The target is the putative aminoacrylate peracid reductase RutC, or possibly one domain of it: MSQRTLISSGSPFEKTAGYSRAVVDGEFVHVSGTTGYDYSTMKMPEDVGAQVVNALETIKGALAEAGCSLLDVVRARYYVTDRNNVETVFAILGEYFGDIRPAATMVICDLIKDEMKVEIEVTARTV

The starting binder is a nanobody (VHH): EVQLVESGGGLVQAGGSLRLSCVASGIDFDTSFSAWYRQPPGNERDWVATIDPFDTYYADSVKGRFTVSRDNAKNTLYLQMNSLEPEDTATYYCWDRRHNIWGQGTLVTVSS

Predicted structure:
């Protein structure tokens, strides 16, 4: 029976809420919803574009630690708080995923803190 | 024979630089994913850097100091290590994910 590998990004919420940044389980890597914090400083930029970049760079690190990369992402979900931000978010997602093209969903919804404008979760499949 | 051979390690003073190489023979490197890991003395193997066709990825502890690159014609993966610190002391390994093979490692020792 293979064991699951748990990956941390250093967020204090992981311990508090009982979750991991990512879970490696067989051929799949499940990356938790990730917001735009810079986890080294715990600062959230005001700009939604900067939040998307921070979230994706955090996700990239978690995937790489799990032995995979954005090329392995097959499923993505995007949670955006304001319809007026969608075009900015799309532009940056296109820069990261334009050649990868995972199956994706985007919805407009609230997030758990007022400063959070975007949250991203992905699932990767390793070879 | 299929193998990965790391080289370029050695003793260097803090603040110095080294360039590691990993040459694959018997296989071509997986161009969709190539990575460096390191194992500090008495510790587990840690991820260091990854390169794929679009981007490079770095552990927080090495960002801004290390650069991963690849020369496909030479079937070689590189790690340029600048501003070395004693905490970078480790055996450095490359990993071919497709075939799930590791090299023998090359030792880097950074003295203060």
């Amino acid at each position: 029976m293979s064991q699951r590998t748990l990956i941390s990004s250093g967020s204090p919420f992981e311990k508090t809420a009982g979750y991991s940044r990512a879970v490696v389980d067989g051929e799949f890597v499940h990356v938790s919803g990730t917001t735009g914090y810079d986890y080294s400083t715990m600062k959230m930029p005001e700009d939604v574009g900067a939040q998307v970049v921070n979230a994706l760079e955090t996700i990239k690190g978690a995937l790489a630690e799990a032995g995979c990369s954005l090329l392995d992402v097959v499923r993505a979900r995007y949670y955006v708080t304001d319809r007026n931000n969608v075009e900015t978010v799309f532009a940056i997602l296109g820069e990261y995923f334009g050649d990868i093209r995972p199956a994706a969903t985007m919805v407009i919804c609230d997030l758990i803190k007022d400063e959070m404008k975007v949250e991203i979760e992905v699932t990767a499949r390793t070879v | 024979e299929v193998q990965l051979v790391e080289s370029g390690g050695g003793l260097v003073q803090a603040g110095g630089s080294l360039r590691l190489s990993c040459v694959a023979s018997g296989i071509d490197f997986d161009t969709s994913f190539s990575a460096w890991y390191r194992q500090p003395p008495g510790n587990e193997r840690d991820w260091v850097a990854t390169i794929d066709p679009f981007d490079t990825y770095y552990a927080d502890s090495v960002k801004g100091r290390f650069t991963v690159s690849r020369d496909n014609a030479k079937n070689t993966l590189y790690l340029q290590m600048n501003s070395l610190e004693p905490e970078d002391t480790a055996t450095y390994y490359c990993w071919d994910r497709r075939h799930n093979i590791w090299g023998q490692g090359t030792l880097v020792t950074v003295s203060s």

Residues are numbered sequentially along each chain, without an antibody numbering scheme. The site on the target comprises helical residues K60, G61, A64, E65, L70, L71, D72, Y96, D99 and I100, together with the loop residues G67, C68 and S69. The starting binder meets it with F33 in CDR1, W47 in the framework, D52, P53, F54, D55 and Y57 in CDR2, and R97 in CDR3.

Every structure and every effect on binding described here is a computational prediction, not a measurement. Each candidate carries one change to the template, meaning the best design so far, and is compared with it.

## Candidate 1: Y57D

In the prediction, Y57D appears to compromise binding. The binder's Y57 lies against target K60, A64 and S69 and hydrogen-bonds to the backbone of L70. Aspartate gives no reliable pose, so its contacts are unknown. A short, charged side chain may be a poor cover for this partly nonpolar surface, even with a lysine nearby.

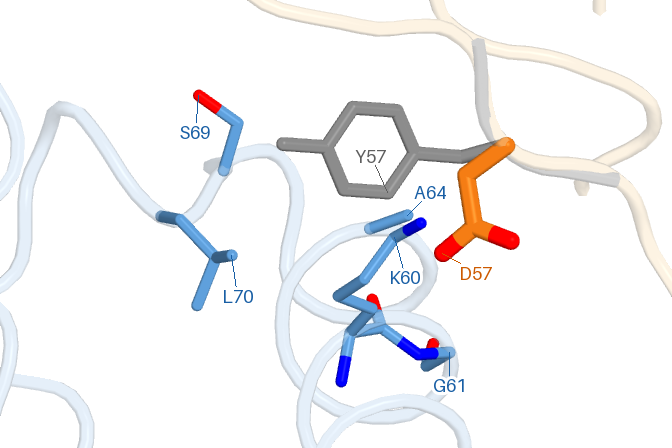
Y57D laid onto the template's pose, with the old side chain in gray, the new one in orange and target K60, G61, A64, S69 and L70 in blue. Here and below, any dashes link polar atoms that lie close in one sampled model; a bond that most other predictions lack is treated as absent in the text.

## Candidate 2: Y57R

What Y57R produces is weaker predicted binding. Arginine has the length to span the tyrosine's patch, but the model cannot place this binder with confidence. One plausible cost is a positive charge brought close to target K60.

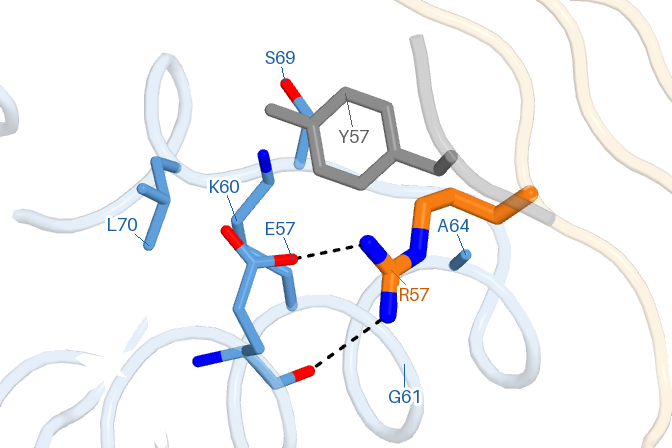
Y57R beside target E57, K60, G61, A64, S69 and L70.

## Candidate 3: D55E

With D55E, the binder underperforms the template in computed binding. The binder's D55 forms a salt bridge with target K60 while sitting near the like charge of target E57. Glutamate keeps the charge and extends it by a methylene, yet yields no dependable pose. Extra reach evidently does not help an acid in these electrostatically mixed surroundings.

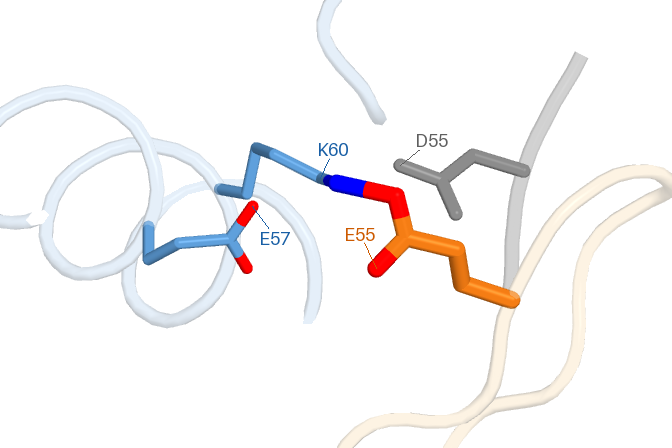
D55E near target E57 and K60.

## Candidate 4: D52S

With D52S, the modelled complex seems more loosely bound. The binder's D52 hydrogen-bonds to target S69 and rests against L71. Serine can also form hydrogen bonds, but it is shorter and may fall short of these partners. Its placement is too uncertain to confirm this.

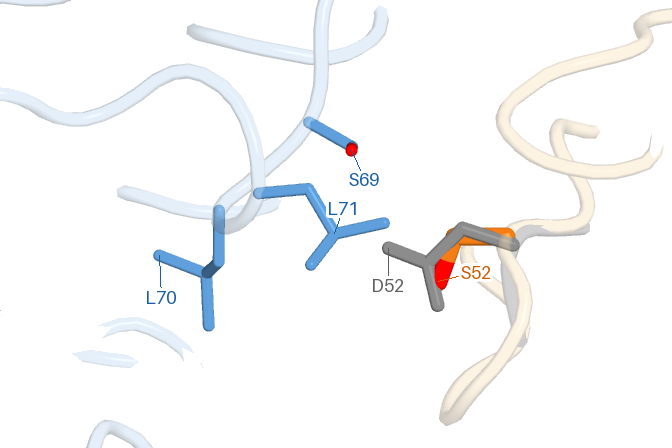
D52S laid onto the template's pose, with target S69, L70 and L71.

## Candidate 5: Y57L

The CDR2 change Y57L weakens predicted binding to the target. Leucine offers a nonpolar surface for target A64 and the stem of K60, but it has a different shape from tyrosine and no polar group. No trustworthy pose emerges, suggesting that hydrophobicity alone is not enough here.

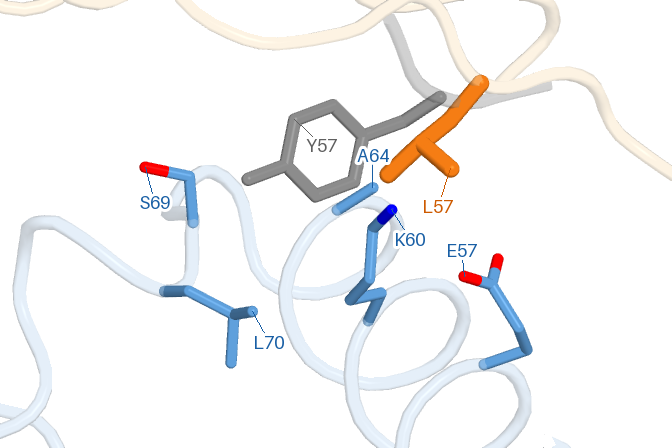
Y57L among target E57, K60, A64, S69 and L70.

## Candidate 6: W95H

As for W95H, predicted binding suffers. The binder's W95, in CDR3, only grazes target G67, and the histidine variant has no well-defined pose. So marginal a contact does not explain the loss, though the large indole may support the binder's own loops.

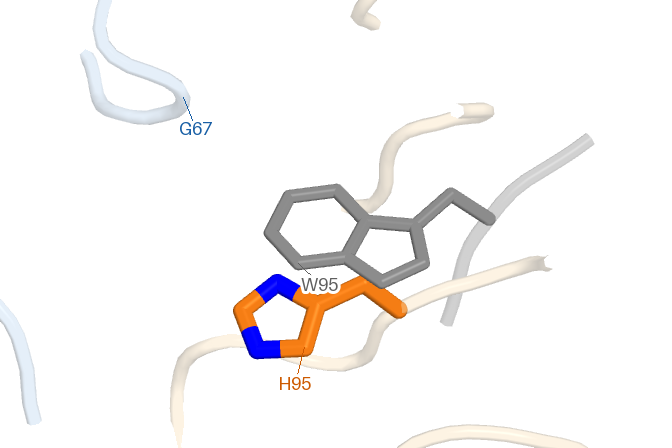
W95H next to target G67.

## Candidate 7: R97N

In the model, R97N appears to compromise binding. The binder's R97 forms a salt bridge with target D72 and a hydrogen bond to the backbone of G67. Asparagine is neutral and much shorter, so it cannot supply the ion pair, a likely reason why the complex is no longer predicted with confidence.

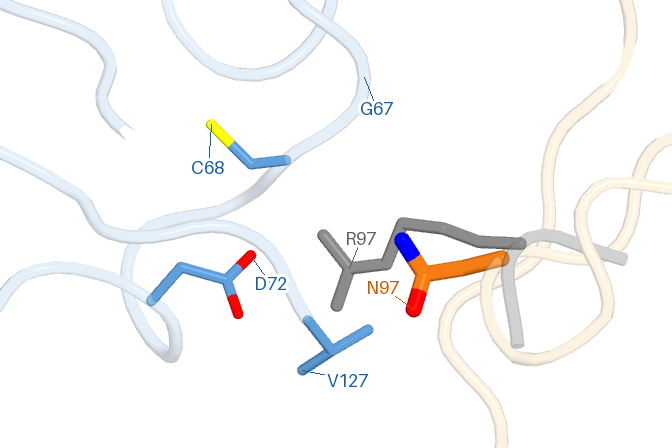
R97N laid onto the template's pose, with target G67, C68, D72 and V127.

## Candidate 8: D55F

What D55F produces is tighter predicted binding. The binder gives up its salt bridge with target K60, sheds the unfavorable proximity to target E57, and sets a phenyl ring against L70 and Y96. Exposed salt bridges often contribute little because water competes for both charges, so covering nonpolar surface is plausibly the better use of this position. D55F is carried into the template.

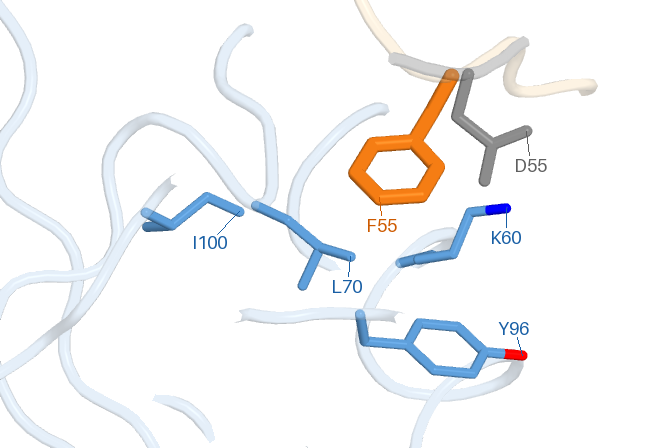
D55F with target K60, L70, Y96 and I100.

## Candidate 9: F54I

With F54I, the binder outperforms the template in computed binding. The binder's F54 touches target L71 and D99, whereas isoleucine keeps only L71. Elsewhere, the binder's F55 now reaches L71 too, and its R97 loses a contact with target V127. The smaller, branched side chain may let the neighboring ring settle more closely against the leucine. F54I joins D55F in the template.

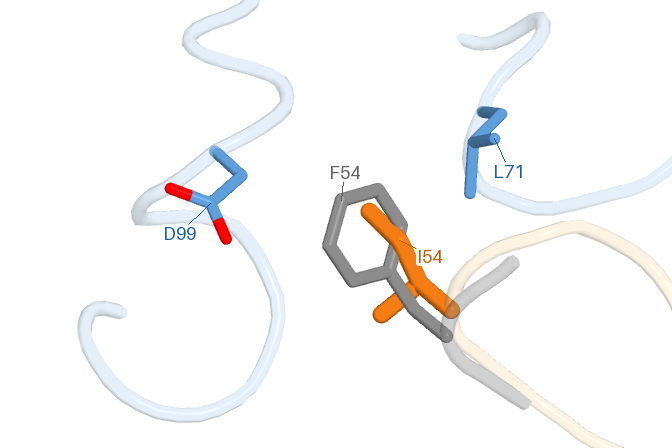
F54I beside target L71 and D99.

## Candidate 10: R97M

With R97M, the modelled complex seems far more loosely bound, and its geometry is uncertain. Methionine retains much of arginine's length but can neither pair with target D72 nor donate a hydrogen bond to G67. Taken with R97N, this suggests that the charged head group is what matters at this binder position.

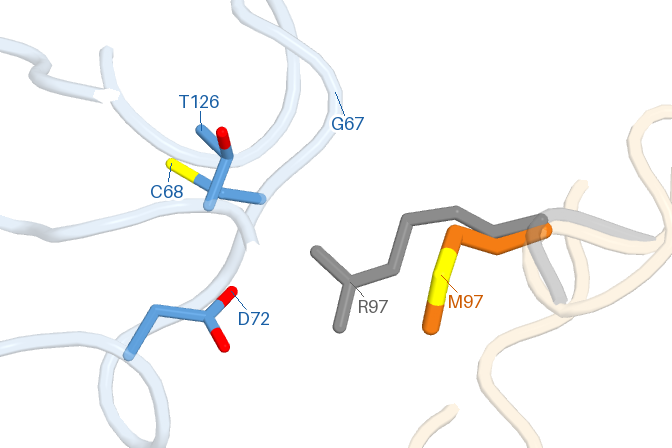
R97M laid onto the template's pose, with target G67, C68, D72 and T126.

## Candidate 11: Y57Q

The CDR2 change Y57Q greatly weakens predicted binding. In principle, glutamine could hydrogen-bond to the backbone of target L70 as tyrosine does, but no credible pose results. Its flexible, polar side chain may sit poorly against target K60 and A64.

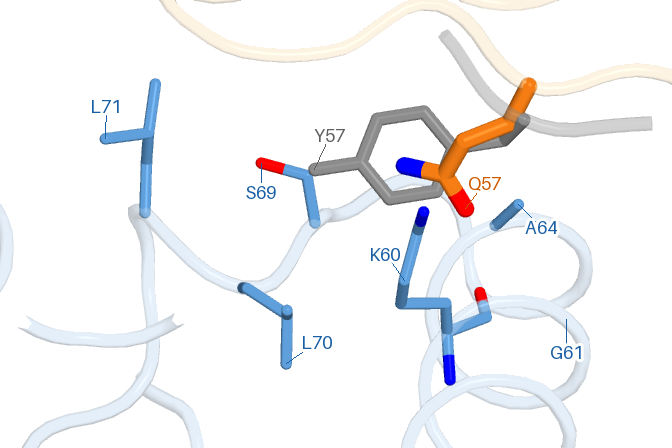
Y57Q among target K60, G61, A64, S69, L70 and L71.

## Candidate 12: F55D

In the case of F55D, predicted binding suffers. Restoring the binder's original aspartate recovers the salt bridge with target K60, but forfeits the packing on L70, L71 and Y96. A backbone hydrogen bond from the binder's T56 to K60 also disappears. This reversal, made with I54 in place, supports the inference that the ring is worth more than the ion pair.

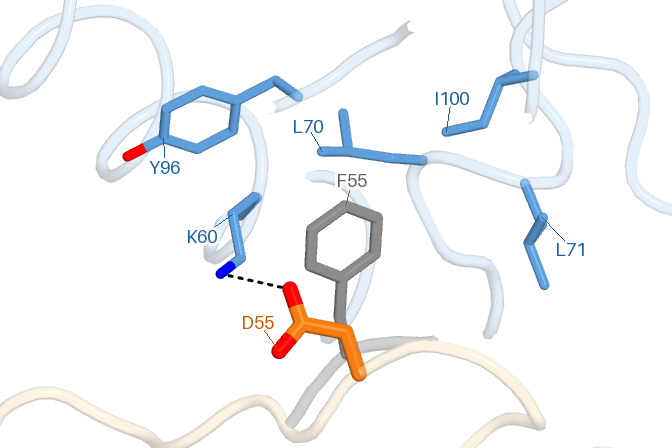
F55D with target K60, L70, L71, Y96 and I100.

## Candidate 13: Y57H

By the computation, Y57H appears to compromise binding severely. Histidine keeps a flat aromatic ring, though one smaller and more polar than the tyrosine that spans target K60, A64 and S69. The model finds no convincing arrangement, so aromatic character by itself does not seem to satisfy this patch.

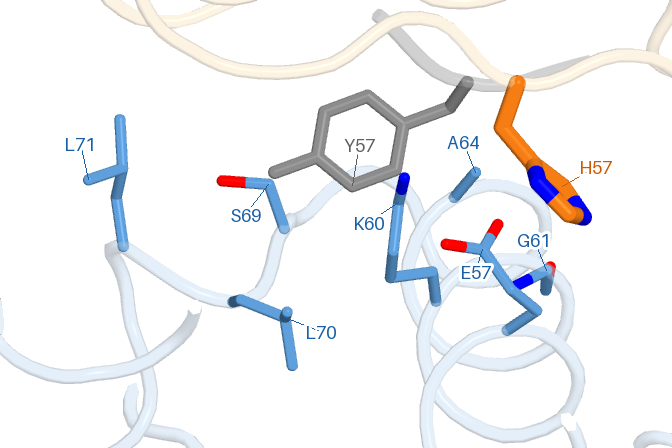
Y57H beside target E57, K60, G61, A64, S69, L70 and L71.

## Candidate 14: Y57R

What Y57R produces, now on the template carrying I54 and F55, is much weaker predicted binding. Again the pose is unreliable. The changes nearby in CDR2 do not make arginine acceptable, consistent with a cation being unwelcome beside target K60.

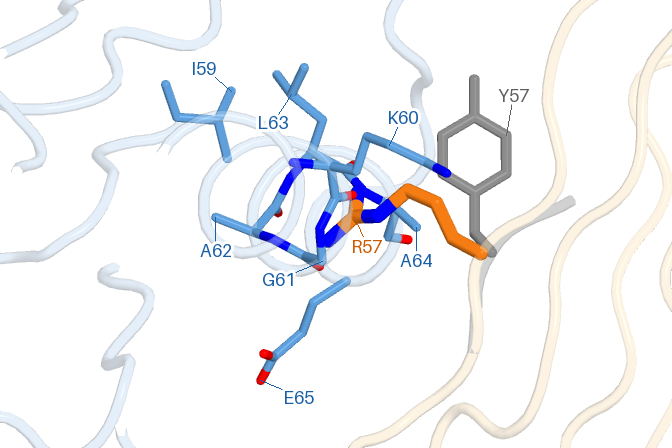
Y57R laid onto the template's pose, with target I59, K60, G61, A62, L63, A64 and E65.

## Candidate 15: Y57E

With Y57E, the binder falls far below the template in computed binding. Glutamate might be expected to pair with target K60, but no dependable pose supports that idea. Both acids and arginine fare badly at this binder position, possibly because lying against target A64 would strip water from a charge of either sign.

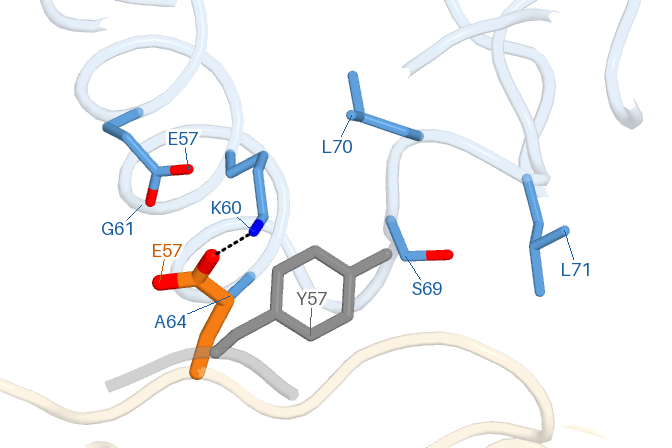
Y57E among target E57, K60, G61, A64, S69, L70 and L71.

## Candidate 16: R97N

With R97N on the present template, the modelled complex seems much more loosely bound and cannot be positioned reliably. As before, asparagine lacks the charge and reach that let the binder's arginine engage target D72 and G67. The added packing in CDR2 apparently cannot compensate.

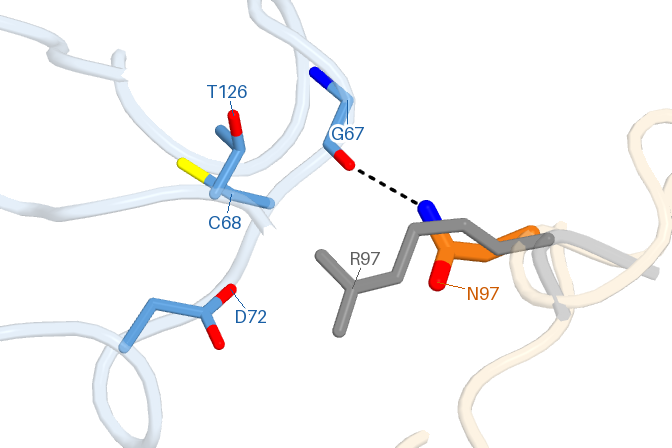
R97N near target G67, C68, D72 and T126.

## Candidate 17: F33L

The CDR1 change F33L greatly strengthens predicted binding. In the template, the binder's F33 lies against target G67, C68 and S69, and leucine keeps C68 and S69 while letting go of G67. The contacts alone do not account for so large a gain. A more compact hydrophobic side chain may simply fit this loop better than a rigid ring does. F33L is carried into the template.

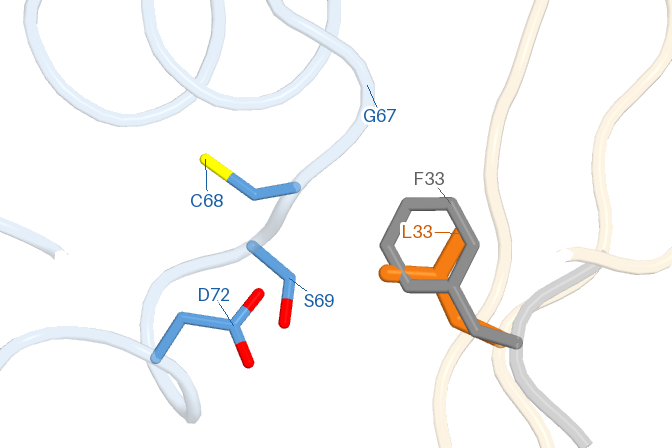
F33L with target G67, C68, S69 and D72.

## Candidate 18: L33S

When it comes to L33S, predicted binding suffers badly, and no clear pose remains. Serine is probably too small and polar to replace leucine's packing on target C68 and S69. The benefit of shrinking this binder residue thus has a limit, with a medium-sized hydrophobe faring best among those tried.

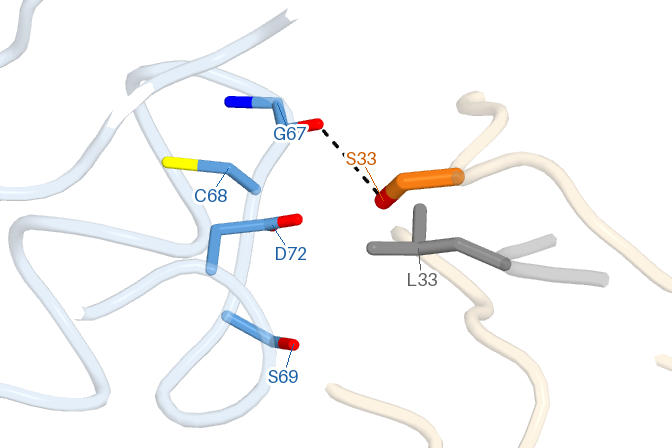
L33S with target G67, C68, S69 and D72.

## Candidate 19: Y57T

In the prediction, Y57T appears to be roughly neutral. Threonine still touches target K60 and A64, while losing the contact with S69 and the hydrogen bond to the L70 backbone. Neither the ring nor that bond is therefore indispensable on this template. Threonine's compact, uncharged shape may suit the patch, or L33 may make the interface more forgiving. The other replacements were tested without L33, so these explanations cannot be separated. The template keeps Y57.

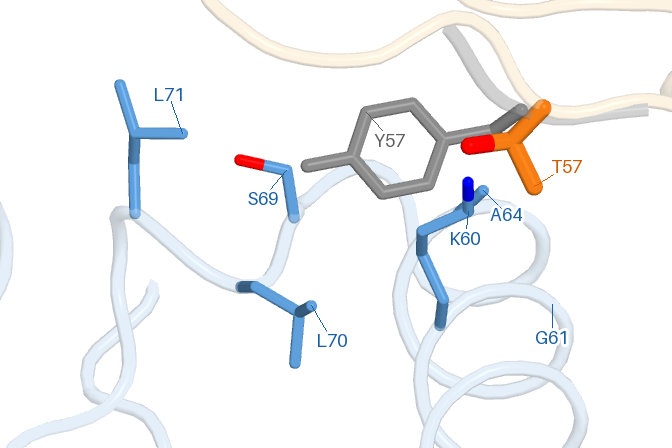
Y57T among target K60, G61, A64, S69, L70 and L71.

## What the target asks of a binder

The best design overall is candidate 17, which combines F33L, F54I and D55F. It has a confidently modelled interface and is predicted to bind far better than the starting nanobody.

Its sequence is: EVQLVESGGGLVQAGGSLRLSCVASGIDFDTSLSAWYRQPPGNERDWVATIDPIFTYYADSVKGRFTVSRDNAKNTLYLQMNSLEPEDTATYYCWDRRHNIWGQGTLVTVSS

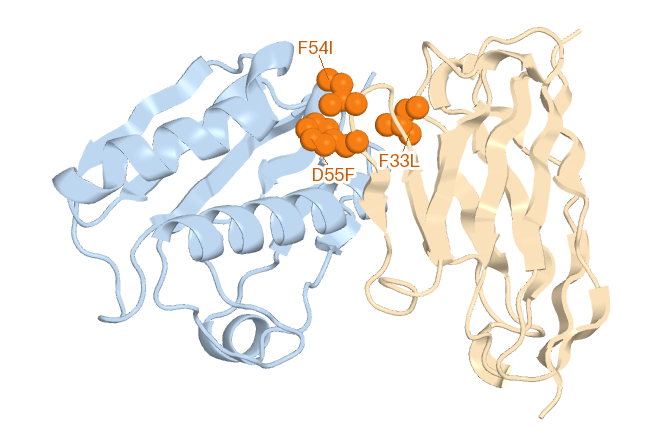
The whole final complex, with the target in pale blue, the binder in pale orange and the side chains that differ from the start as orange spheres.

The predictions favor close-fitting nonpolar side chains, supported by a few specific polar interactions. CDR2 carries much of the interface. At binder position 55, phenylalanine against target K60, L70, L71 and Y96 is preferred to an acid. At position 54, isoleucine on target L71 is preferred to phenylalanine. In CDR1, position 33 does best with leucine against target C68 and S69, phenylalanine being less suitable and serine far worse than leucine.

Among the polar features, the predictions favor keeping the binder's R97 for its salt bridge with target D72, and its D52 for the hydrogen bond to target S69. Binder position 57 is well served by tyrosine over target K60 and A64, with threonine a comparable choice in the final design. The binder's W95 is also worth keeping, for reasons its contacts do not reveal. Binder W47, against target A64 and E65, and binder P53 and T56, which meet target L71 and K60 respectively, complete the interface but were never varied.

The predictions argue against acids at binder position 55, serine at 33 or 52, histidine at 95, and asparagine or methionine at 97. At position 57 they disfavor charge of either sign, along with leucine, glutamine and histidine, at least on the templates tested. Near target K60, they reward covering the surrounding nonpolar surface more than pairing with the lysine's charge.